# Side-chain substitutions in a minibinder against a DinB family protein

The target was a DinB family protein from Xanthomonadaceae: MRADIHSVLKTWERENETTLEVFSRVPEGRNEQTVVPDKGWTLGGLVWHICISERWFCAEVMGARPAGDNEVPADEMPATVAEMAAAFQRSHAALMQAVAEQGEDWVDEAVDFYGNPWTRMELLNLMLRHEAHHRGQLSILMMVAGGQPPTIYGAPGINLEDAL

The starting design was a 74-residue minibinder: DKARLLRSAILFYIYEDGQGNQELKEALLKLADEVAADDSEETREAVKEAIKELGEEYGIEQKFVNYFIKLLDQ

Folding the sequences together gives this model.
């Protein structure tokens, strides 16, 4: 396996673990709480958007579809964050395998993404940045709802008690 | 296939740029459903025009309108 492909897949595995840890901190029973009224976002809706975005990038945009996958429709959000996290774990494992099974040149090929050519390697990195971006939003917004996000990567996290 | 791609692109757009507007979300998803029910050239052309009209009505940036329309040309 090419070293750059191995590196992005290893990073993706670590990001999945980190995202699952952040999900575990969303306050129970708060997934329907509106946290950005002007956007209509709920905590659960933001969690679910993170969950379905890996499939959208890998399967729909890049064309790496898992064999025998009967996708969970994006508009069928599970009732609890625990159920979303379980679906996310299964989706991640399937998508990781589908990407890892591609030929080494597959990541260098460009695909259309909102009218511009992006290589699949660029899109894999964009997917990870997109996940981290929304995870950061979730970490702040869960604190507004009384949650306590974890310290991630061993670096200083966003913990209001520690920062104040 | 075209309907599924369009539906996925709409859902991603709504969460990134179009959230908070349930009428727009429902209108766009209904158009994807129309293509799913009848993937004819006549239906695709009608849906493209409806997407352009929704773009004007709700102020959708042209790059997203063009992308949705392009998915129907594949």
């Amino acid at each position: 396996m090419r070293a750059d492909i191995h590196s992005v897949l290893k990073t993706w595995e670590r990001e999945n673990e980190t995202t699952l840890e952040v999900f575990s901190r969303v306050p129970e029973g708060r997934n329907e709480q509106t946290v950005v009224p002007d956007k209509g976002w709920t905590l659960g809706g933001l969690v679910w958007h993170i969950c379905i975005s890996e499939r959208w990038f890998c399967a729909e945009v890049m064309g790496a579809r898992p064999a025998g996958d009967n996708e969970v429709p994006a508009d069928e959000m599970p009732a609890t964050v625990a159920e979303m996290a379980a679906a996310f774990q299964r989706s991640h494992a399937a998508l990781m395998q589908a990407v890892a099974e591609q030929g080494e040149d597959w990541v260098d090929e460009a695909v259309d993404f909102y009218g511009n050519p992006w290589t699949r390697m660029e899109l894999l990195n964009l997917m990870l940045r997109h996940e981290a971006h929304h995870r950061g939003q979730l970490s702040i917004l869960m604190m507004v709802a009384g949650g306590q996000p974890p310290t991630i990567y061993g670096a200083p996290g966003i913990n209001l008690e520690d920062a104040l | 296939d075209k309907a599924r791609l369009l539906r996925s692109a709409i859902l991603f757009y709504i969460y990134e740029d179009g959230q908070g507007n349930q009428e727009l979300k429902e209108a766009l998803l209904k158009l994807a459903d129309e293509v799913a029910a009848d993937d004819s050239e006549e239906t695709r052309e009608a849906v493209k025009e409806a997407i352009k009209e929704l773009g004007e009505e709700y102020g959708i940036e042209q790059k997203f309108v063009n992308y949705f329309i392009k998915l129907l040309d594949q």

All structures and effects described here were predicted, and none was measured.

Binder helix 1 lay along a largely helical site, from target E60 and D75, past the aromatic W56, to a cluster of histidines (H49, H130 and H134). Binder helix 4 met a neighboring strand and loop at target D112 and Y114. Each step modified the template, meaning the best design so far, and was compared with it.

## The acidic patch and the rim

The substitution R7A was computed to be unfavorable. Binder R7, in helix 1, had formed a salt bridge with target D75, and the alanine variant could not be placed reliably on the target. The charge pair probably helped to position the helix.

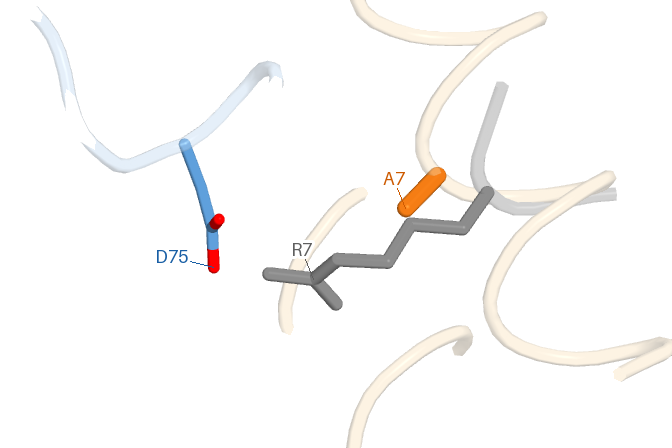
R7A beside target D75, with the old side chain in gray, the new one in orange and the target in blue. These views use one predicted model apiece and draw its polar contacts as dashes; the text follows the consensus of the predictions, so the two can differ.

R7L/F64W scored below the template, again without a dependable binding mode. Leucine could not pair with target D75, while tryptophan enlarged a helix 4 side chain that had rested on target Y114. The missing charge may have been enough to explain the result, so the effect of F64W remained unknown.

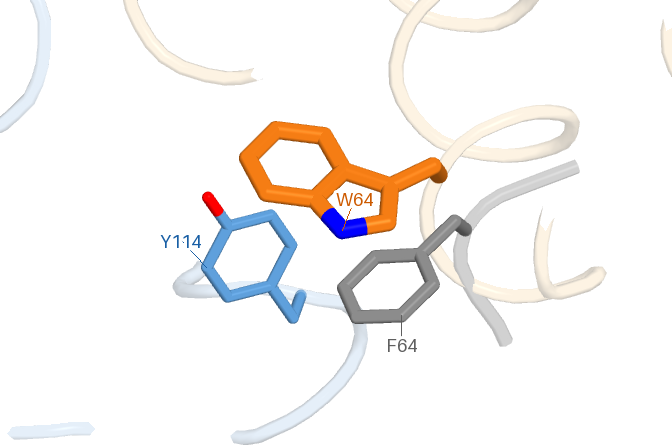
F64W with target Y114.

L11M/G20D left predicted affinity about the same and was not adopted. Binder L11 had only grazed target A74, and methionine found no stable partner. In the loop after helix 1, binder G20 had brushed target D38, K39 and G40, and aspartate remained marginally in reach of D38.

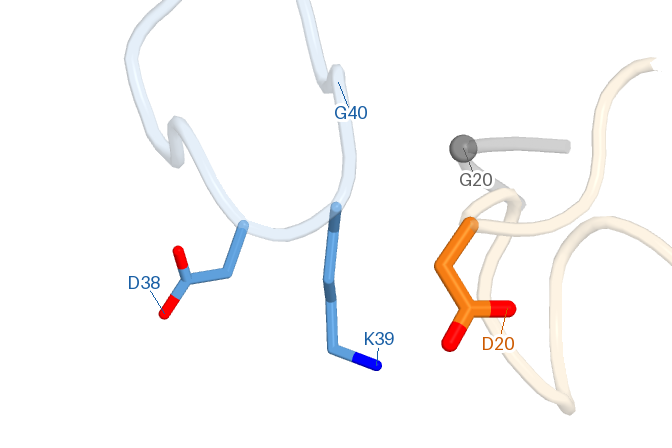
G20D near target D38, K39 and G40.

## The histidine cluster and the Y114 loop

With Y15F, predicted affinity was much higher, and this variant became the template. Binder Y15, in helix 1, had lain against target G45 and H49. Phenylalanine kept those contacts, added packing with target W41 and L46, and hydrogen-bonded to W41 through its backbone. Binder L11 and E16 also settled against target A74 and H49, respectively. Removing the hydroxyl probably let the ring fit more closely into a mostly nonpolar pocket.

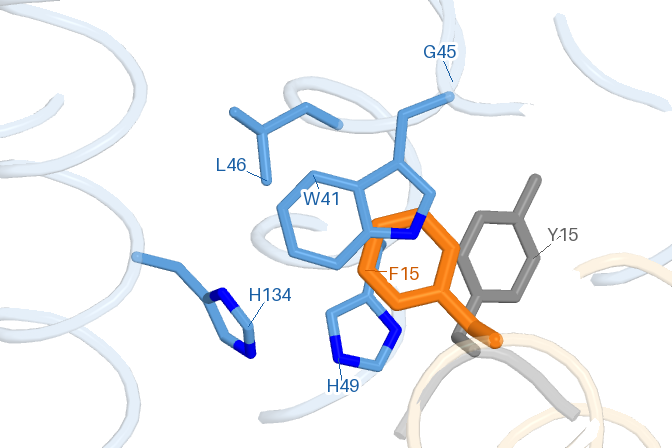
Y15F among target W41, G45, L46, H49 and H134.

F64V was predicted to be harmless but brought no gain, so F64 stayed. Valine leaned on target Y114 as phenylalanine had, suggesting that this contact did not require an aromatic ring on the binder.

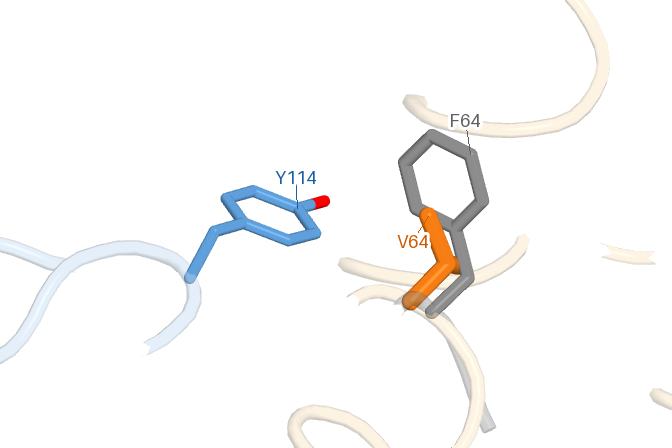
F64V next to target Y114.

E16F was computed to be strongly unfavorable. Binder E16, in helix 1, had hydrogen-bonded to target H49, H130 and H134, and no convincing complex emerged with phenylalanine. A carboxylate can accept hydrogen bonds from histidines, whereas a phenyl ring presumably crowded this polar site and left it unsatisfied.

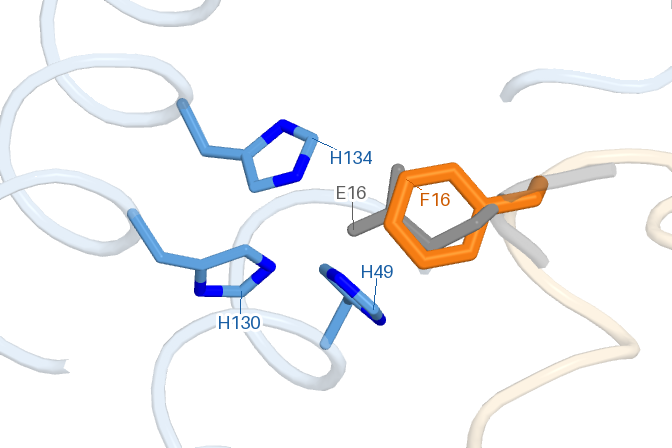
E16F with target H49, H130 and H134.

The helix 4 pair F64H/Y67V lowered predicted affinity. Histidine at binder position 64 scarcely reached target Y114, and valine at 67 kept Y114 but lost the tyrosine's contact with target W56. Thinner packing was a plausible cause, although either substitution could have been responsible.

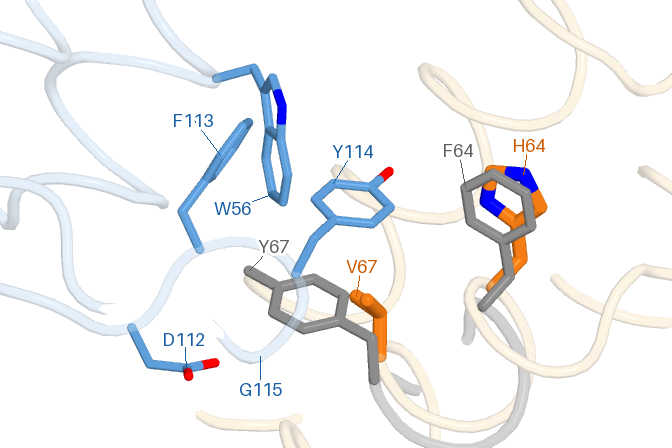
F64H/Y67V with target W56, D112, F113, Y114 and G115.

F15L/K70N scored far below the template, and its position on the target was uncertain. The step removed both the binder ring that had sat between target W41, G45, L46 and H49 and the helix 4 charge that had paired with target D112. The costs could not be separated.

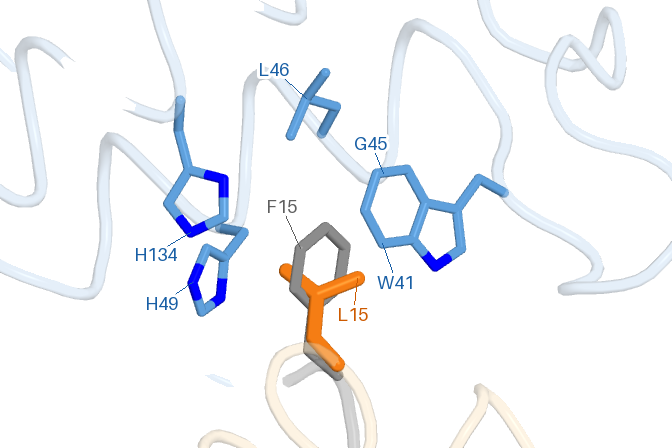
F15L among target W41, G45, L46, H49 and H134.

S8K/Y67I was predicted to be very harmful, with no trustworthy model of the complex. In the template, binder S8 and Y67 both touched target W56. A long, charged lysine may have been hard to accommodate there, and isoleucine lacked the reach of tyrosine, but neither was tested alone.

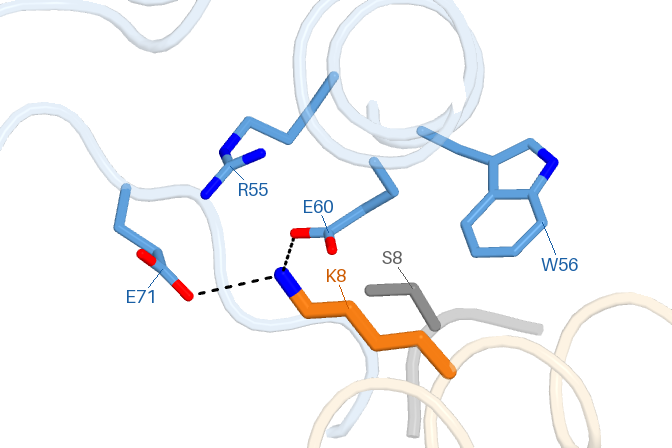
S8K near target R55, W56, E60 and E71.

Y67G on its own was computed to be unfavorable. The binder tyrosine had covered target W56 and Y114, whereas glycine only skimmed Y114 and G115. Binder L11 also lost its packing with target A74 and D75. The ring therefore appeared to support the interface, though glycine may also have loosened helix 4.

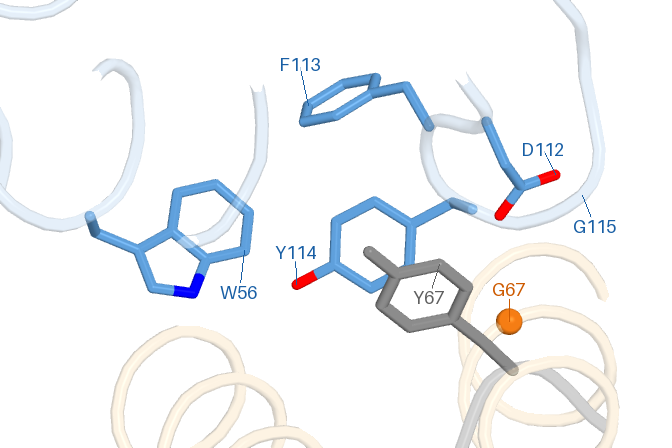
Y67G with target W56, D112, F113, Y114 and G115.

## The helix 1 face and its adjoining loop

Predicted affinity was lower with A9V. Both binder side chains contacted target W56, but in the variant binder S8 lost its hold on that residue. Binder R4 gained a salt bridge with target E71 while approaching the like-charged R55. The bulkier, branched valine may have nudged helix 1 out of position.

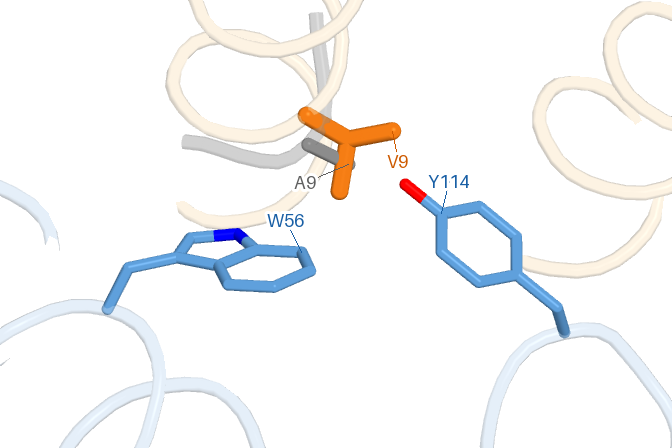
A9V beside target W56 and Y114.

E16N/G20W scored below the template. Binder N16 kept hydrogen bonds to target H130 and H134 but not H49. Binder W20 lay against target K39 and W41, replacing the glycine's main-chain hydrogen bond with K39. Contacts shifted along helix 1 as well: binder L11 left target A74 and D75, and binder F12 exchanged target H49 for F113. The new contacts apparently did not repay the losses, which could not be assigned to one substitution.

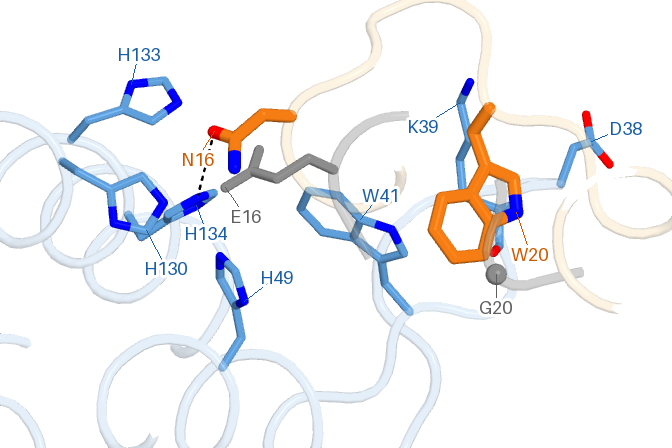
E16N/G20W with target D38, K39, W41, H49, H130, H133 and H134.

L11I/F12Q was predicted to be helpful, and both substitutions entered the template. Binder F12 had packed among target H49, W56, F57 and H130. Glutamine retained the W56 contact and made a hydrogen bond to target S53, while binder I11 kept target A74 and released D75. A polar partner for the serine may have suited this spot better than broad aromatic contact, but the step did not isolate that effect.

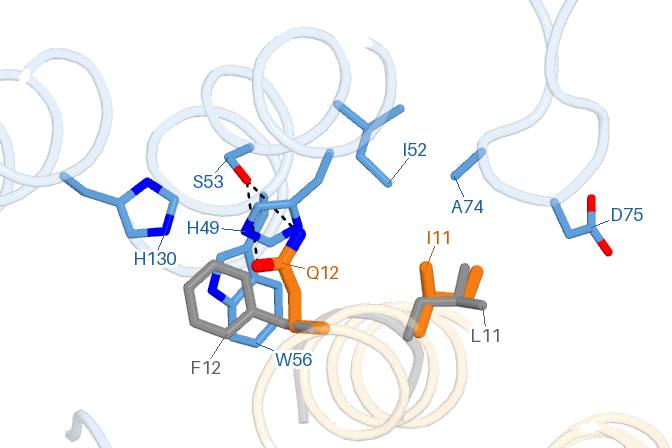
L11I/F12Q with target H49, I52, S53, W56, A74, D75 and H130.

## The flanks at D112 and A74

K70H was computed to be neutral, and K70 was retained. The binder lysine's salt bridge with target D112 gave way to a histidine hydrogen bond, with packing preserved. Either kind of polar partner seemed acceptable to this aspartate.

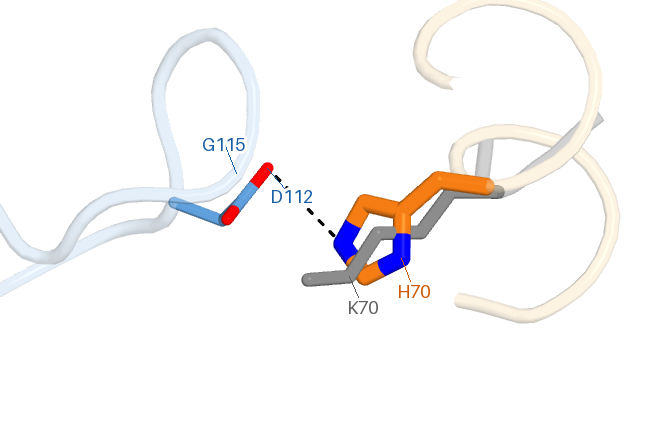
K70H near target D112 and G115.

I11T scored about level with the template and was not carried forward. Binder I11 had rested on target A74, whereas threonine made only glancing contact with target I52. The A74 contact thus appeared to contribute little.

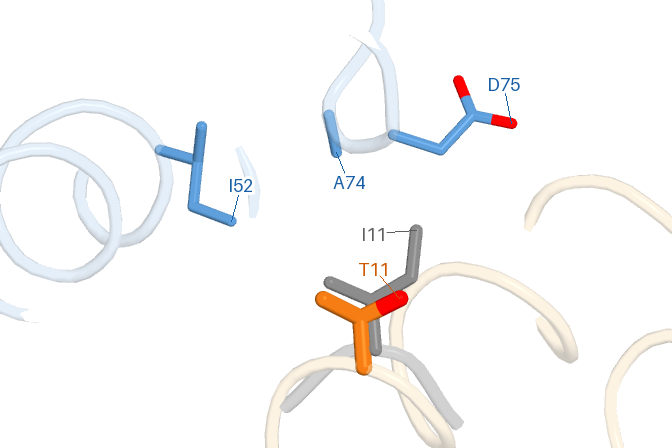
I11T with target I52, A74 and D75.

## The aromatic contacts and their surroundings

F15M/Q19G was predicted to be harmful. Binder M15 preserved the backbone hydrogen bond to target W41 and the packing with W41, L46 and H49, but missed G45. Binder loop position 19 was peripheral before and after. Elsewhere, binder E16 lost a backbone hydrogen bond to target K39, and binder Y67 lost target F113. A flexible chain may have filled the pocket less well than a ring, or glycine may have slackened the loop.

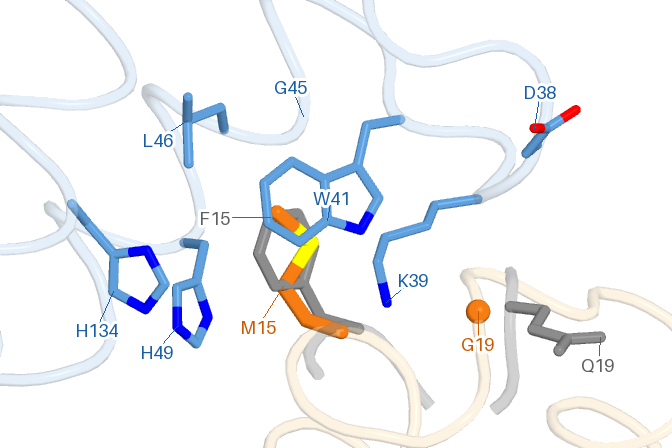
F15M/Q19G with target D38, K39, W41, G45, L46, H49 and H134.

With K25I/Y67E, predicted affinity was much lower. Binder K25, in helix 2, had hardly reached target D75, and isoleucine made no lasting contact. Binder E67 still met target Y114, but it lost W56 and F113 and brought a negative charge close to D112. Despite some new contacts elsewhere, binder R4 and L5 lost their packing with target E60, as did binder S8 with target W56. Repulsion and lost aromatic packing were likely causes, though K25I may have contributed.

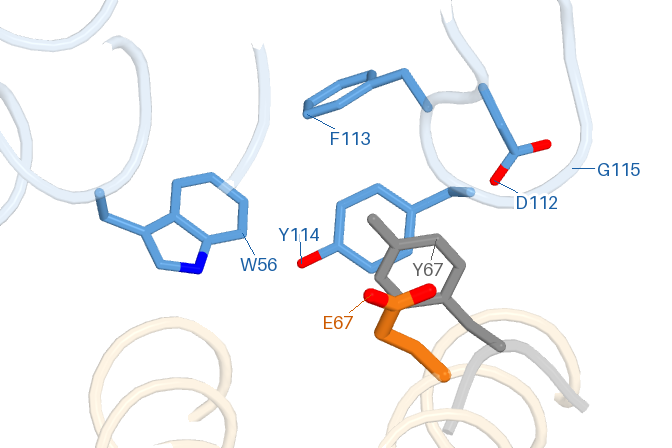
Y67E with target W56, D112, F113, Y114 and G115.

I14L was computed to be favorable and was kept. Neither side chain at this helix 1 position engaged the target consistently. Binder S8 and A9 ceased to pack against target W56, and binder E16 against target H49, so the contacts did not explain the gain. Leucine's greater preference for helices was one possible reason.

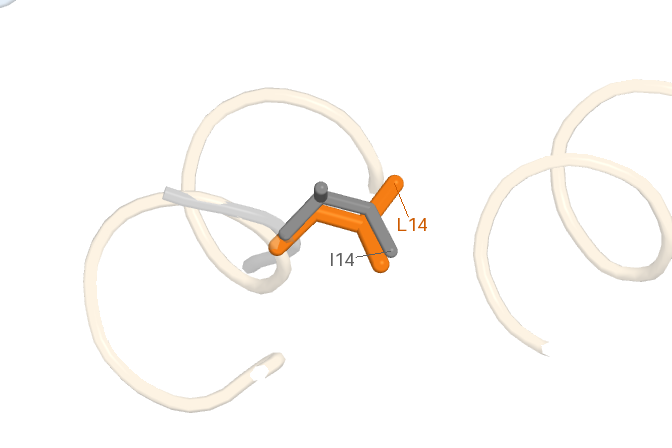
I14L, with no target residue near enough to be drawn.

## The interface as a whole

The best design carried L11I/F12Q/I14L/Y15F, scored far above the starting design and had a confidently predicted interface.

Its sequence was: DKARLLRSAIIQYLFEDGQGNQELKEALLKLADEVAADDSEETREAVKEAIKELGEEYGIEQKFVNYFIKLLDQ

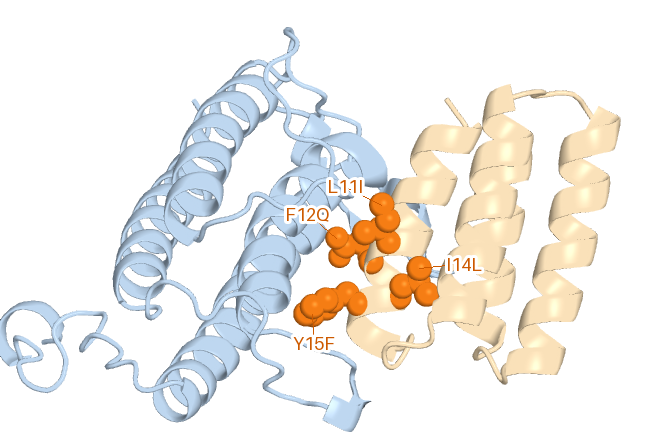
The final complex, with the target in pale blue, the binder in pale orange and the side chains that differ from the start as orange spheres.

The predictions favored a binder anchored through helix 1. Its main elements were phenylalanine at 15 for the pocket formed by target W41, G45, L46 and H49, glutamate at 16 for the target histidines, and arginine at 7 for target D75. Glutamine at 12, hydrogen-bonded to target S53, was favored in combination with isoleucine at 11. Alanine was preferred to valine at 9, and leucine to isoleucine at 14. At either end of this face, binder R4, L5 and S8 met target E60, and binder G20 bonded to the main chain of target K39.

On helix 4, the predictions favored tyrosine at 67 against target F113 and Y114. There was more freedom at binder position 70, where lysine or histidine could partner target D112, and at 64, where phenylalanine or valine served. Position 11 in helix 1 was similarly tolerant.

The predictions argued against removing the charge at binder position 7, restoring the ring hydroxyl at 15, placing a nonpolar ring at 16 or stripping the side chain from 67. Less certainly, because they were tried only in pairs, they also disfavored lysine at 8, nonaromatic side chains at 15, asparagine at 16, and branched aliphatic or acidic residues at 67.